# Tuning a nanobody against 40S ribosomal protein S12

The starting design is a 121-residue nanobody that sits across a largely helical face of 40S ribosomal protein S12, using all three CDRs and part of its framework.

Target sequence: MAEEGVAAGGVMDINTALQEVLKTALIHDGLARGIREAAEALDKCQAHLCVFASNCDEPMYVKLVEALCAEHQINLIKVDDNKKLGEWIGLCKIDREREPRKVVGCSCVVVKDYGKESQAKDVIEEYFKCKK

Starting nanobody: QVQLVESGGGLVQAGGSLRLSCTASGYTSSIFGYAWYRQAPGKERELVAAIDRRGGTYYADSVKGRFTISRDNTKNTVSLQMDSLKPEDTAVYYCNAASDEGYTDDRNKFWGQGTQVTVSS

Modelled complex:
């Protein structure tokens, strides 16, 4: 059933799909951002997907988040840059007294509500079906 | 600000047991979790065990089944029960606490001074 021709999914790759999923969830108020909110969402069984930035050199956070996701059987996807993750989830903020745009990095995000069905969501779900 | 004070280290023969304790004081309400790390001479510091505020735990493969991490929220202490100790467990053990505040985990880490554990054959 799975077909190797699907790897030619040049239509939408996993990274693009992840960005779209996070954007849609953000608009729908369906994200838990940061370790505190993410852990609460996992604990309340509200999580559908966990995204964690692997450039965090804190083994304790990584191992505890992995254990929480495994306990609740939540798919976990890692990204390589907490600044990029922050941008994708709307932590690009600014306007203190100066104008420079500032990105607040984020190490952990949970999707509580995808919002609407989308091709991006389907790509993410297929990714987990085809990979371990 | 959080301060961590370890105790319970010492010299023990292989096969013996030790219980390390770490008491946290200061602003502890935002602590996401506690961990024990260890560093043997000439080696990098490694994570040994961790526990979050809800009681979820992690153990390194080298200590699974022999070490148990636990916490007492009423005393703000975290403990590491170490059983069936081996000479390779010899190291300085460090208590570590991490905050759930903010969006990254690298700014709110707190470390104890470390306690020596020596396991003789």
């Amino acid at each position: 059933m799975a077909e190797e021709g699907v790897a030619a999914g040049g239509v939408m790759d996993i990274n693009t799909a992840l960005q779209e999923v996070l954007k849609t969830a953000l608009i729908h108020d369906g994200l838990a951002r940061g370790i505190r909110e993410a852990a609460e969402a996992l604990d309340k069984c509200q999580a559908h997907l966990c995204v964690f930035a692997s450039n965090c050199d804190e083994p304790m956070y990584v191992k505890l988040v992995e254990a929480l996701c495994a306990e609740h059987q939540i798919n976990l996807i890692k990204v390589d840059d907490n600044k990029k993750l922050g941008e994708w989830i709307g932590l690009c903020k600014i306007d203190r007294e100066r104008e420079p745009r500032k990105v607040v990095g984020c190490s952990c995000v949970v999707v509580k509500d995808y919002g609407k069905e989308s091709q991006a969501k389907d790509v993410i779900e297929e990714y987990f079906k085809c990979k371990k | 600000q959080v301060q961590l004070v370890e105790s319970g280290g010492g010299l023990v023969q292989a096969g013996g047991s030790l219980r390390l304790s770490c008491t946290a004081s200061g602003y502890t309400s935002s602590i996401f979790g506690y961990a024990w790390y260890r560093q043997a001479p000439g080696k990098e510091r490694e994570l040994v065990a961790a526990i979050d505020r809800r009681g979820g735990t992690y153990y390194a493969d080298s200590v699974k089944g022999r070490f148990t991490i636990s916490r007492d929220n009423t005393k703000n202490t975290v403990s590491l029960q170490m059983d069936s100790l081996k000479p390779e467990d010899t190291a300085v053990y460090y208590c570590n606490a991490a905050s759930d505040e903010g969006y990254t985990d690298d700014r709110n880490k707190f470390w104890g001074q470390g306690t020596q554990v020596t396991v003789s054959s």

Numbering runs sequentially along each chain, without an antibody scheme. At the centre, binder F32, A35, A50 and A98 cover a hydrophobic patch formed by target I35, M60, Y61 and L64. Around it, binder R54, D100 and K109 form salt bridges with target D43, R36 and E58, respectively, while binder Y103 reaches the target loop around V104. All structures and binding effects here are computed estimates awaiting experimental confirmation.

Each trial mutates the best design so far, called the parent.

## Trial 1: Y34I, S99V and D100I

So, the Y34I, S99V and D100I variant versus the parent: the variant is predicted to bind far more weakly. In the parent, binder Y34 grazes target M60, the backbone of binder S99 hydrogen-bonds to target Y61, and binder D100 pairs with target R36. The variant has no reliable pose. Losing the salt bridge is a plausible cost, but the mutations cannot be separated.

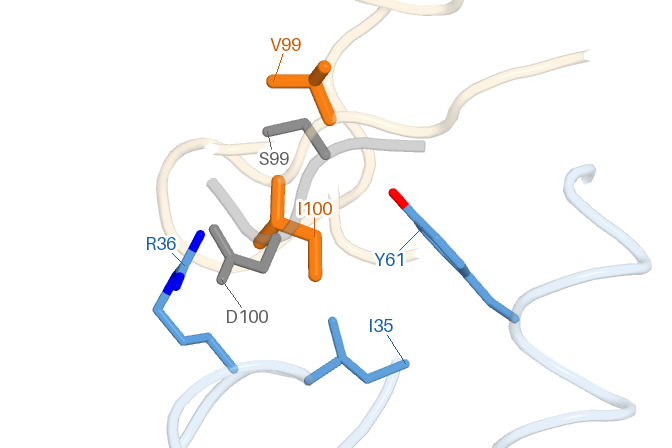
D100I and S99V beside target I35, R36 and Y61, with old side chains gray, new ones orange and target residues blue. The close-ups each come from a single predicted structure, whose polar contacts are dashed; the text follows the consensus of the predictions, so the two can differ.

## Trial 2: A50W

The binder bearing A50W is predicted to engage the target far less tightly than the parent does. The CDR2 alanine fits against target M60 and L64, whereas the tryptophan variant cannot be placed with confidence. The patch is hydrophobic, but there is probably no room here for an indole.

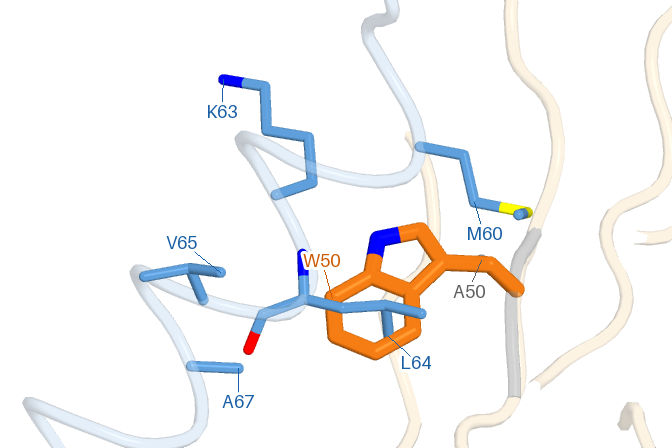
A50W laid onto the parent's pose, near target M60, K63 and L64.

## Trial 3: S30R, A98H and D100F

Swapped into the parent, S30R, A98H and D100F impair predicted binding. Binder A98 originally rests on target Y61, while binder S30 and D100 lie by target R36. The new contacts are uncertain, but adding a positive charge and removing a negative one near that arginine looks unfavorable.

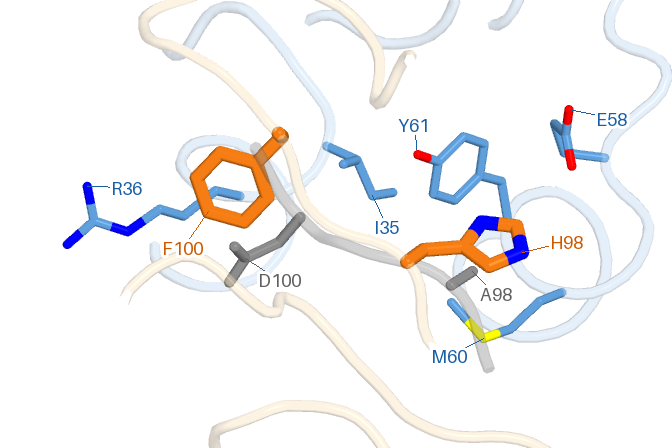
A98H and D100F with target R36, M60 and Y61.

## Trial 4: G56Y and A97T

Set the G56Y and A97T variant against the parent, and predicted binding is about the same. In CDR2, Y56 replaces a glancing contact with target L64 by hydrogen bonds to target D43 and H72 and packing against L68 and E71. Binder position 97 still only brushes target M60, and binder A50 loses its contact with that methionine. The added contacts bring no evident gain, so the parent stays.

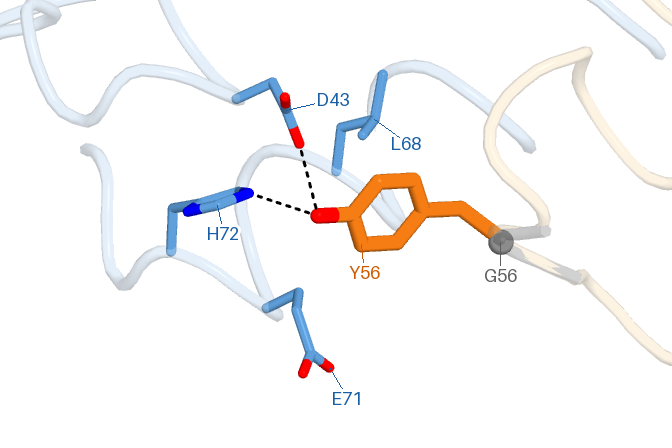
G56Y with target D43, L68, E71 and H72.

## Trial 5: Y58M, D100H and Y103R

With Y58M, D100H and Y103R, the binder is expected to hold the target far less tightly. The parent's Y58 leans on target K63, its D100 pairs with target R36, and its Y103 nestles among target R33, L91, V104 and C106. No dependable pose emerges. The lost acid could matter, as could an arginine brought near target R33.

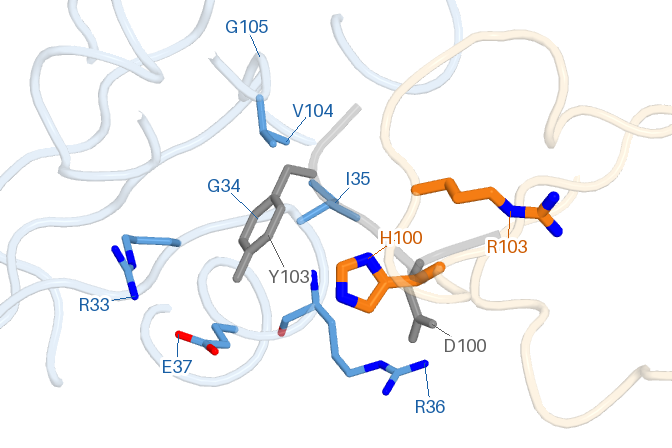
Y103R and D100H laid onto the parent's pose, near target R33, R36 and V104.

## Trial 6: Y58W and D100R

Introducing Y58W and D100R severely impairs computed binding. The variant's placement is unresolved, but reversing the charge at binder position 100 would turn attraction to target R36 into repulsion. The larger ring beside target K63 may also contribute.

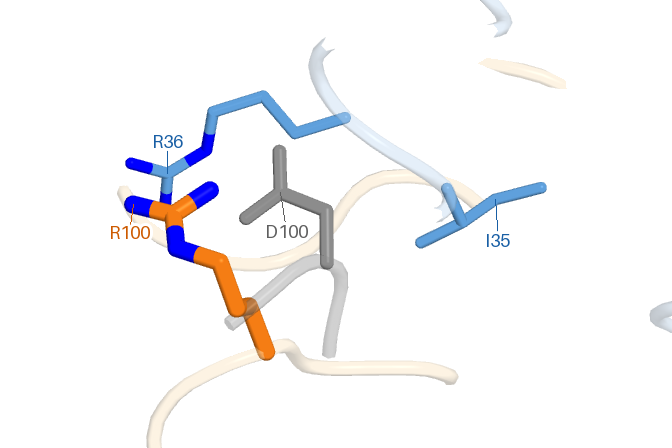
D100R laid onto the parent's pose, beside target I35 and R36.

## Trial 7: F32Q

The F32Q variant versus the parent: predicted binding is far weaker. This CDR1 phenylalanine lies against target I35, Y61 and L64, and with glutamine no convincing pose remains. The loss belongs to this one mutation, probably because a polar amide cannot replace the ring's hydrophobic packing.

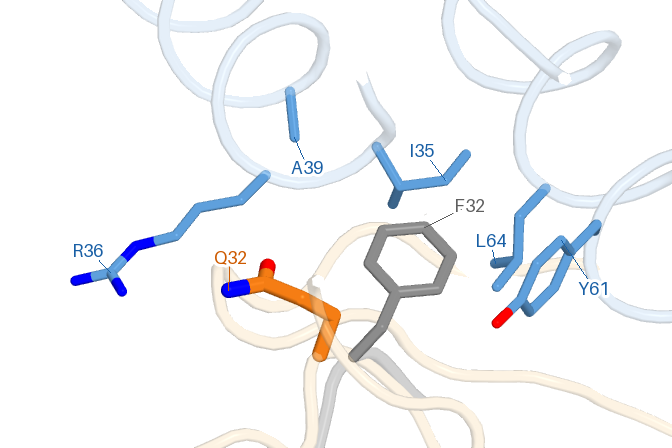
F32Q among target I35, A39, Y61 and L64.

## Trial 8: S30T, G33E and D100R

The binder carrying S30T, G33E and D100R is modelled as engaging far less tightly. In the parent's CDR1, S30 and G33 only skim target R36 and M60, respectively. Without a trustworthy new pose, the charge reversal facing target R36 is again a suspect, though a glutamate near the hydrophobic patch could also be costly.

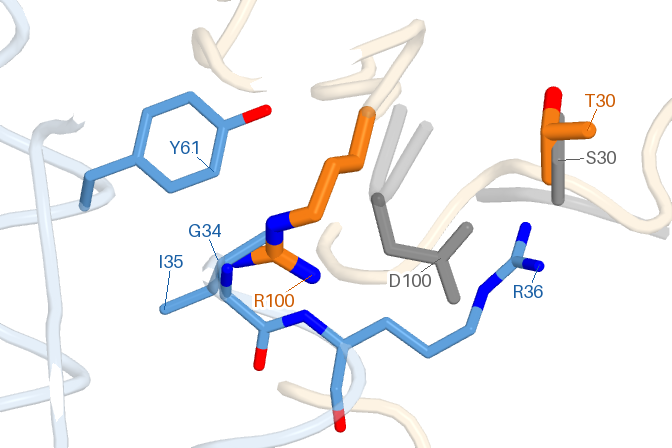
D100R and S30T laid onto the parent's pose, near target I35, R36 and Y61.

## Trial 9: A50E, R54H and K109Y

Placed in the parent, A50E, R54H and K109Y sharply reduce predicted binding. They remove the salt-bridge partners of target D43 and E58 and put an acid where alanine meets target M60 and L64. The resulting geometry is uncertain, and any of these changes could be responsible.

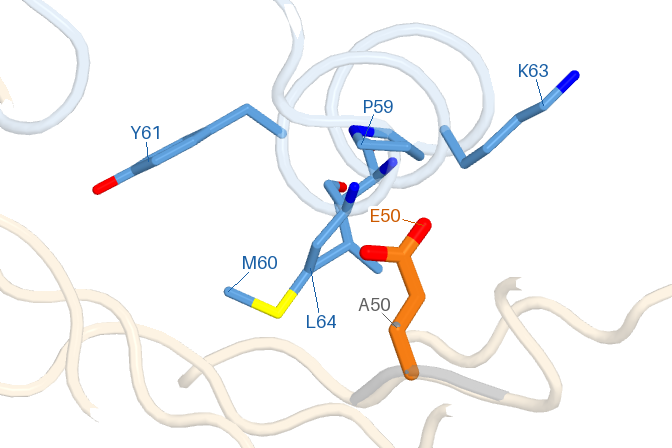
A50E laid onto the parent's pose, near target M60, K63 and L64.

## Trial 10: D52Y

So, D52Y versus the parent: the variant is predicted to bind tighter. The CDR2 aspartate contacts target L64, while tyrosine packs against target A39, D43, L64 and L68 and hydrogen-bonds to D43. The ring likely suits this nonpolar surface better than a carboxylate, and its hydroxyl can partner the nearby acid.

Elsewhere, target M60 trades contact with binder A50 for binder A98, and binder Y103 loses its packing with target R33 and backbone bond to target S107. D52Y is carried forward.

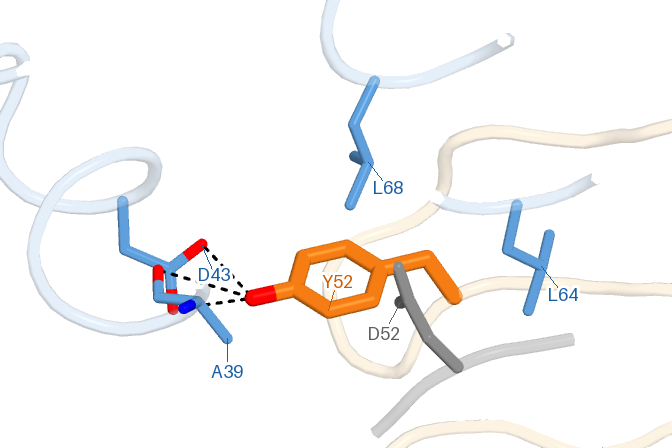
D52Y with target A39, D43, L64 and L68.

## Trial 11: S30D, G56V and T104Y

The binder bearing S30D, G56V and T104Y is predicted to engage more tightly than the parent. Binder D30 turns a marginal contact with target R36 into a salt bridge. Binder V56 settles against target A67, L68 and E71, on a helix the glycine hardly reaches. In CDR3, Y104 meets target V104, where threonine has no lasting contact. Charge pairing and added packing may both help, and all three mutations are kept with the credit undivided.

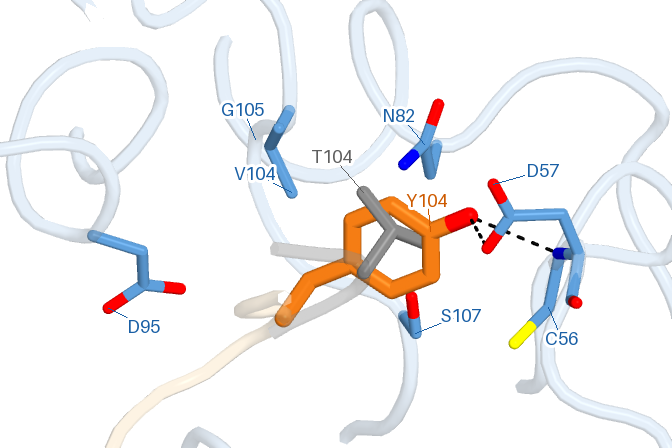
Binder T104Y with target N82, V104, G105 and S107.

## Trial 12: A98L and R107L

Swapped into the parent, A98L and R107L boost predicted binding. Binder L98 keeps alanine's contacts with target M60 and Y61 and extends to I35. Binder L107 lies against target I35, E58 and Y61, whereas the arginine has no stable partner. Together, these CDR3 leucines seem to cover the hydrophobic patch more fully.

Binder Y52 also gains a hydrogen bond to the target A39 backbone, and binder Y104 adds target R33 and L91. Binder F32 loses target L68, and the backbone bonds from binder S99 and D100 to target Y61 and R36 disappear. Both mutations join the parent.

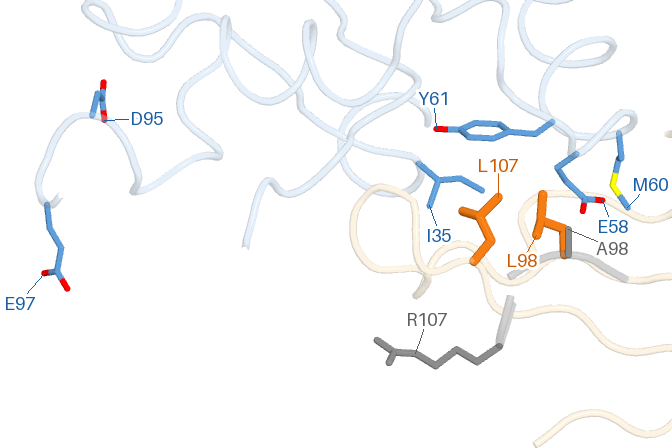
A98L and R107L with target I35, E58, M60 and Y61.

## Trial 13: F32Y and D105F

Compared with the parent, the F32Y and D105F variant is expected to bind far more weakly. In this parent, binder D105 hydrogen-bonds to target N82 and S107 and to the backbone of C106 and S107. A phenyl ring cannot make those bonds, and it only grazes target Y61 and S107. Binder Y32 keeps target A39 and L64 but loses I35 and Y61. The pose shifts, bringing binder R53 near the like-charged target R36. Either mutation could drive the loss.

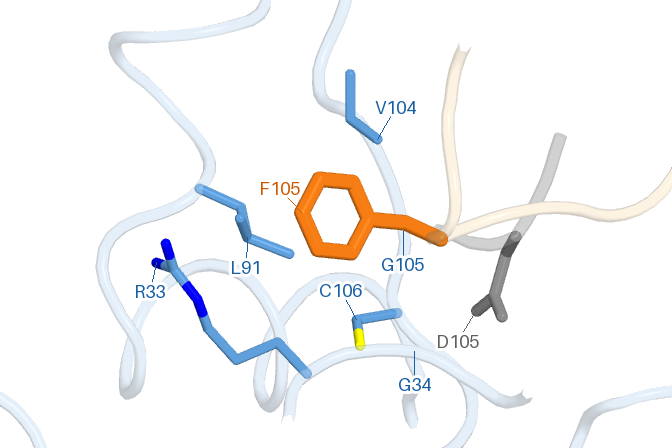
D105F with the parent laid onto the variant's pose, near target R33, L91, V104 and C106.

## Trial 14: Y34W, A50F and Y58Q

The binder with Y34W, A50F and Y58Q is predicted to grip far less tightly. Binder W34 loses tyrosine's light touch on target M60, and binder position 50 switches from target L64 to M60. Binder Q58 keeps target K63 and adds a hydrogen bond to the M60 backbone. The nanobody moves, separating its F32 from target Y61 and breaking the contacts of its A35 and Y37 with target M60. Crowding at position 50 would fit the A50W result, though it is not isolated here.

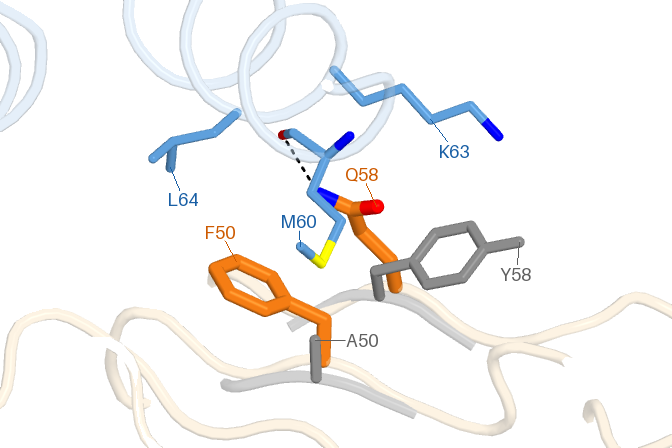
Y58Q and A50F with the parent laid onto the variant's pose, near target M60, K63 and L64.

## Trial 15: K109N

Introduced into the parent, K109N leaves predicted binding about the same. The CDR3 lysine's salt bridge to target E58 becomes a hydrogen bond from asparagine, suggesting that a neutral polar partner suffices. The parent keeps its lysine.

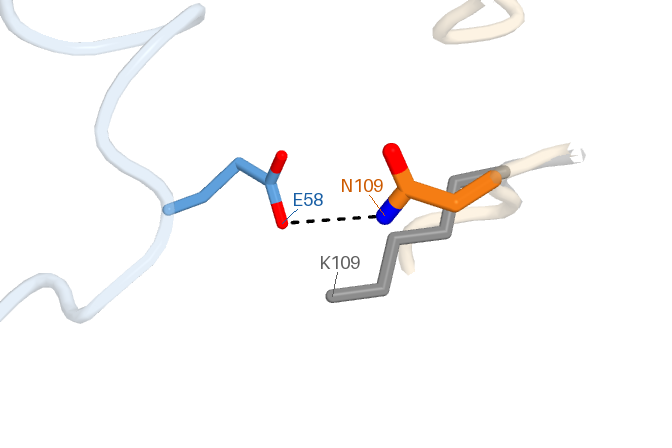
K109N beside target E58.

## The final design and what the target wants

The best design comes from trial 12 and carries S30D, D52Y, G56V, A98L, T104Y and R107L. It is predicted to bind far better than the starting nanobody, with a confidently modelled interface.

Final nanobody: QVQLVESGGGLVQAGGSLRLSCTASGYTSDIFGYAWYRQAPGKERELVAAIYRRGVTYYADSVKGRFTISRDNTKNTVSLQMDSLKPEDTAVYYCNALSDEGYYDDLNKFWGQGTQVTVSS

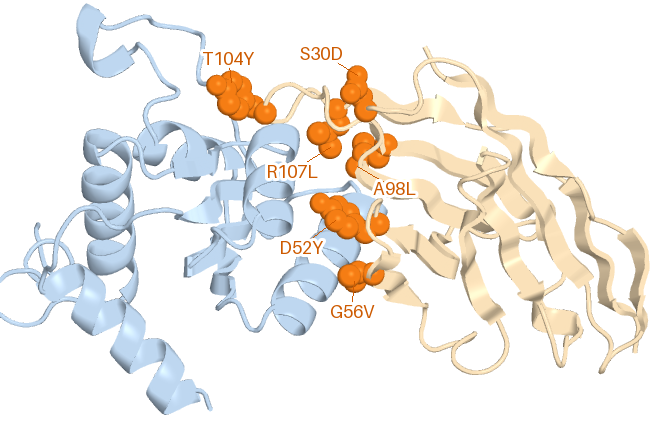
The final complex, with the target pale blue, the binder pale orange and side chains that differ from the start as orange spheres.

The predictions favor close hydrophobic coverage of target I35, M60, Y61 and L64, with phenylalanine at binder position 32, leucines at 98 and 107, and a small alanine at 50. Beside this core they favor binder Y52, which combines packing with a hydrogen bond to target D43 and is the only gain traced to a single mutation. Binder V56 and Y104 extend the packing outward.

At the rim, the favored design places binder R53 and R54 against target D43, and binder D105 in the hydrogen-bond network around target N82 and S107. It has acids at binder positions 30 and 100, although their salt bridges to target R36 are not evident in the final model. Binder position 109 accepts lysine or asparagine.

The predictions argue against bulk at binder position 50 and glutamine at 32. Less certainly, because these changes always come with others, they disfavor replacing binder D100 or D105, or bringing positive charge near target R36.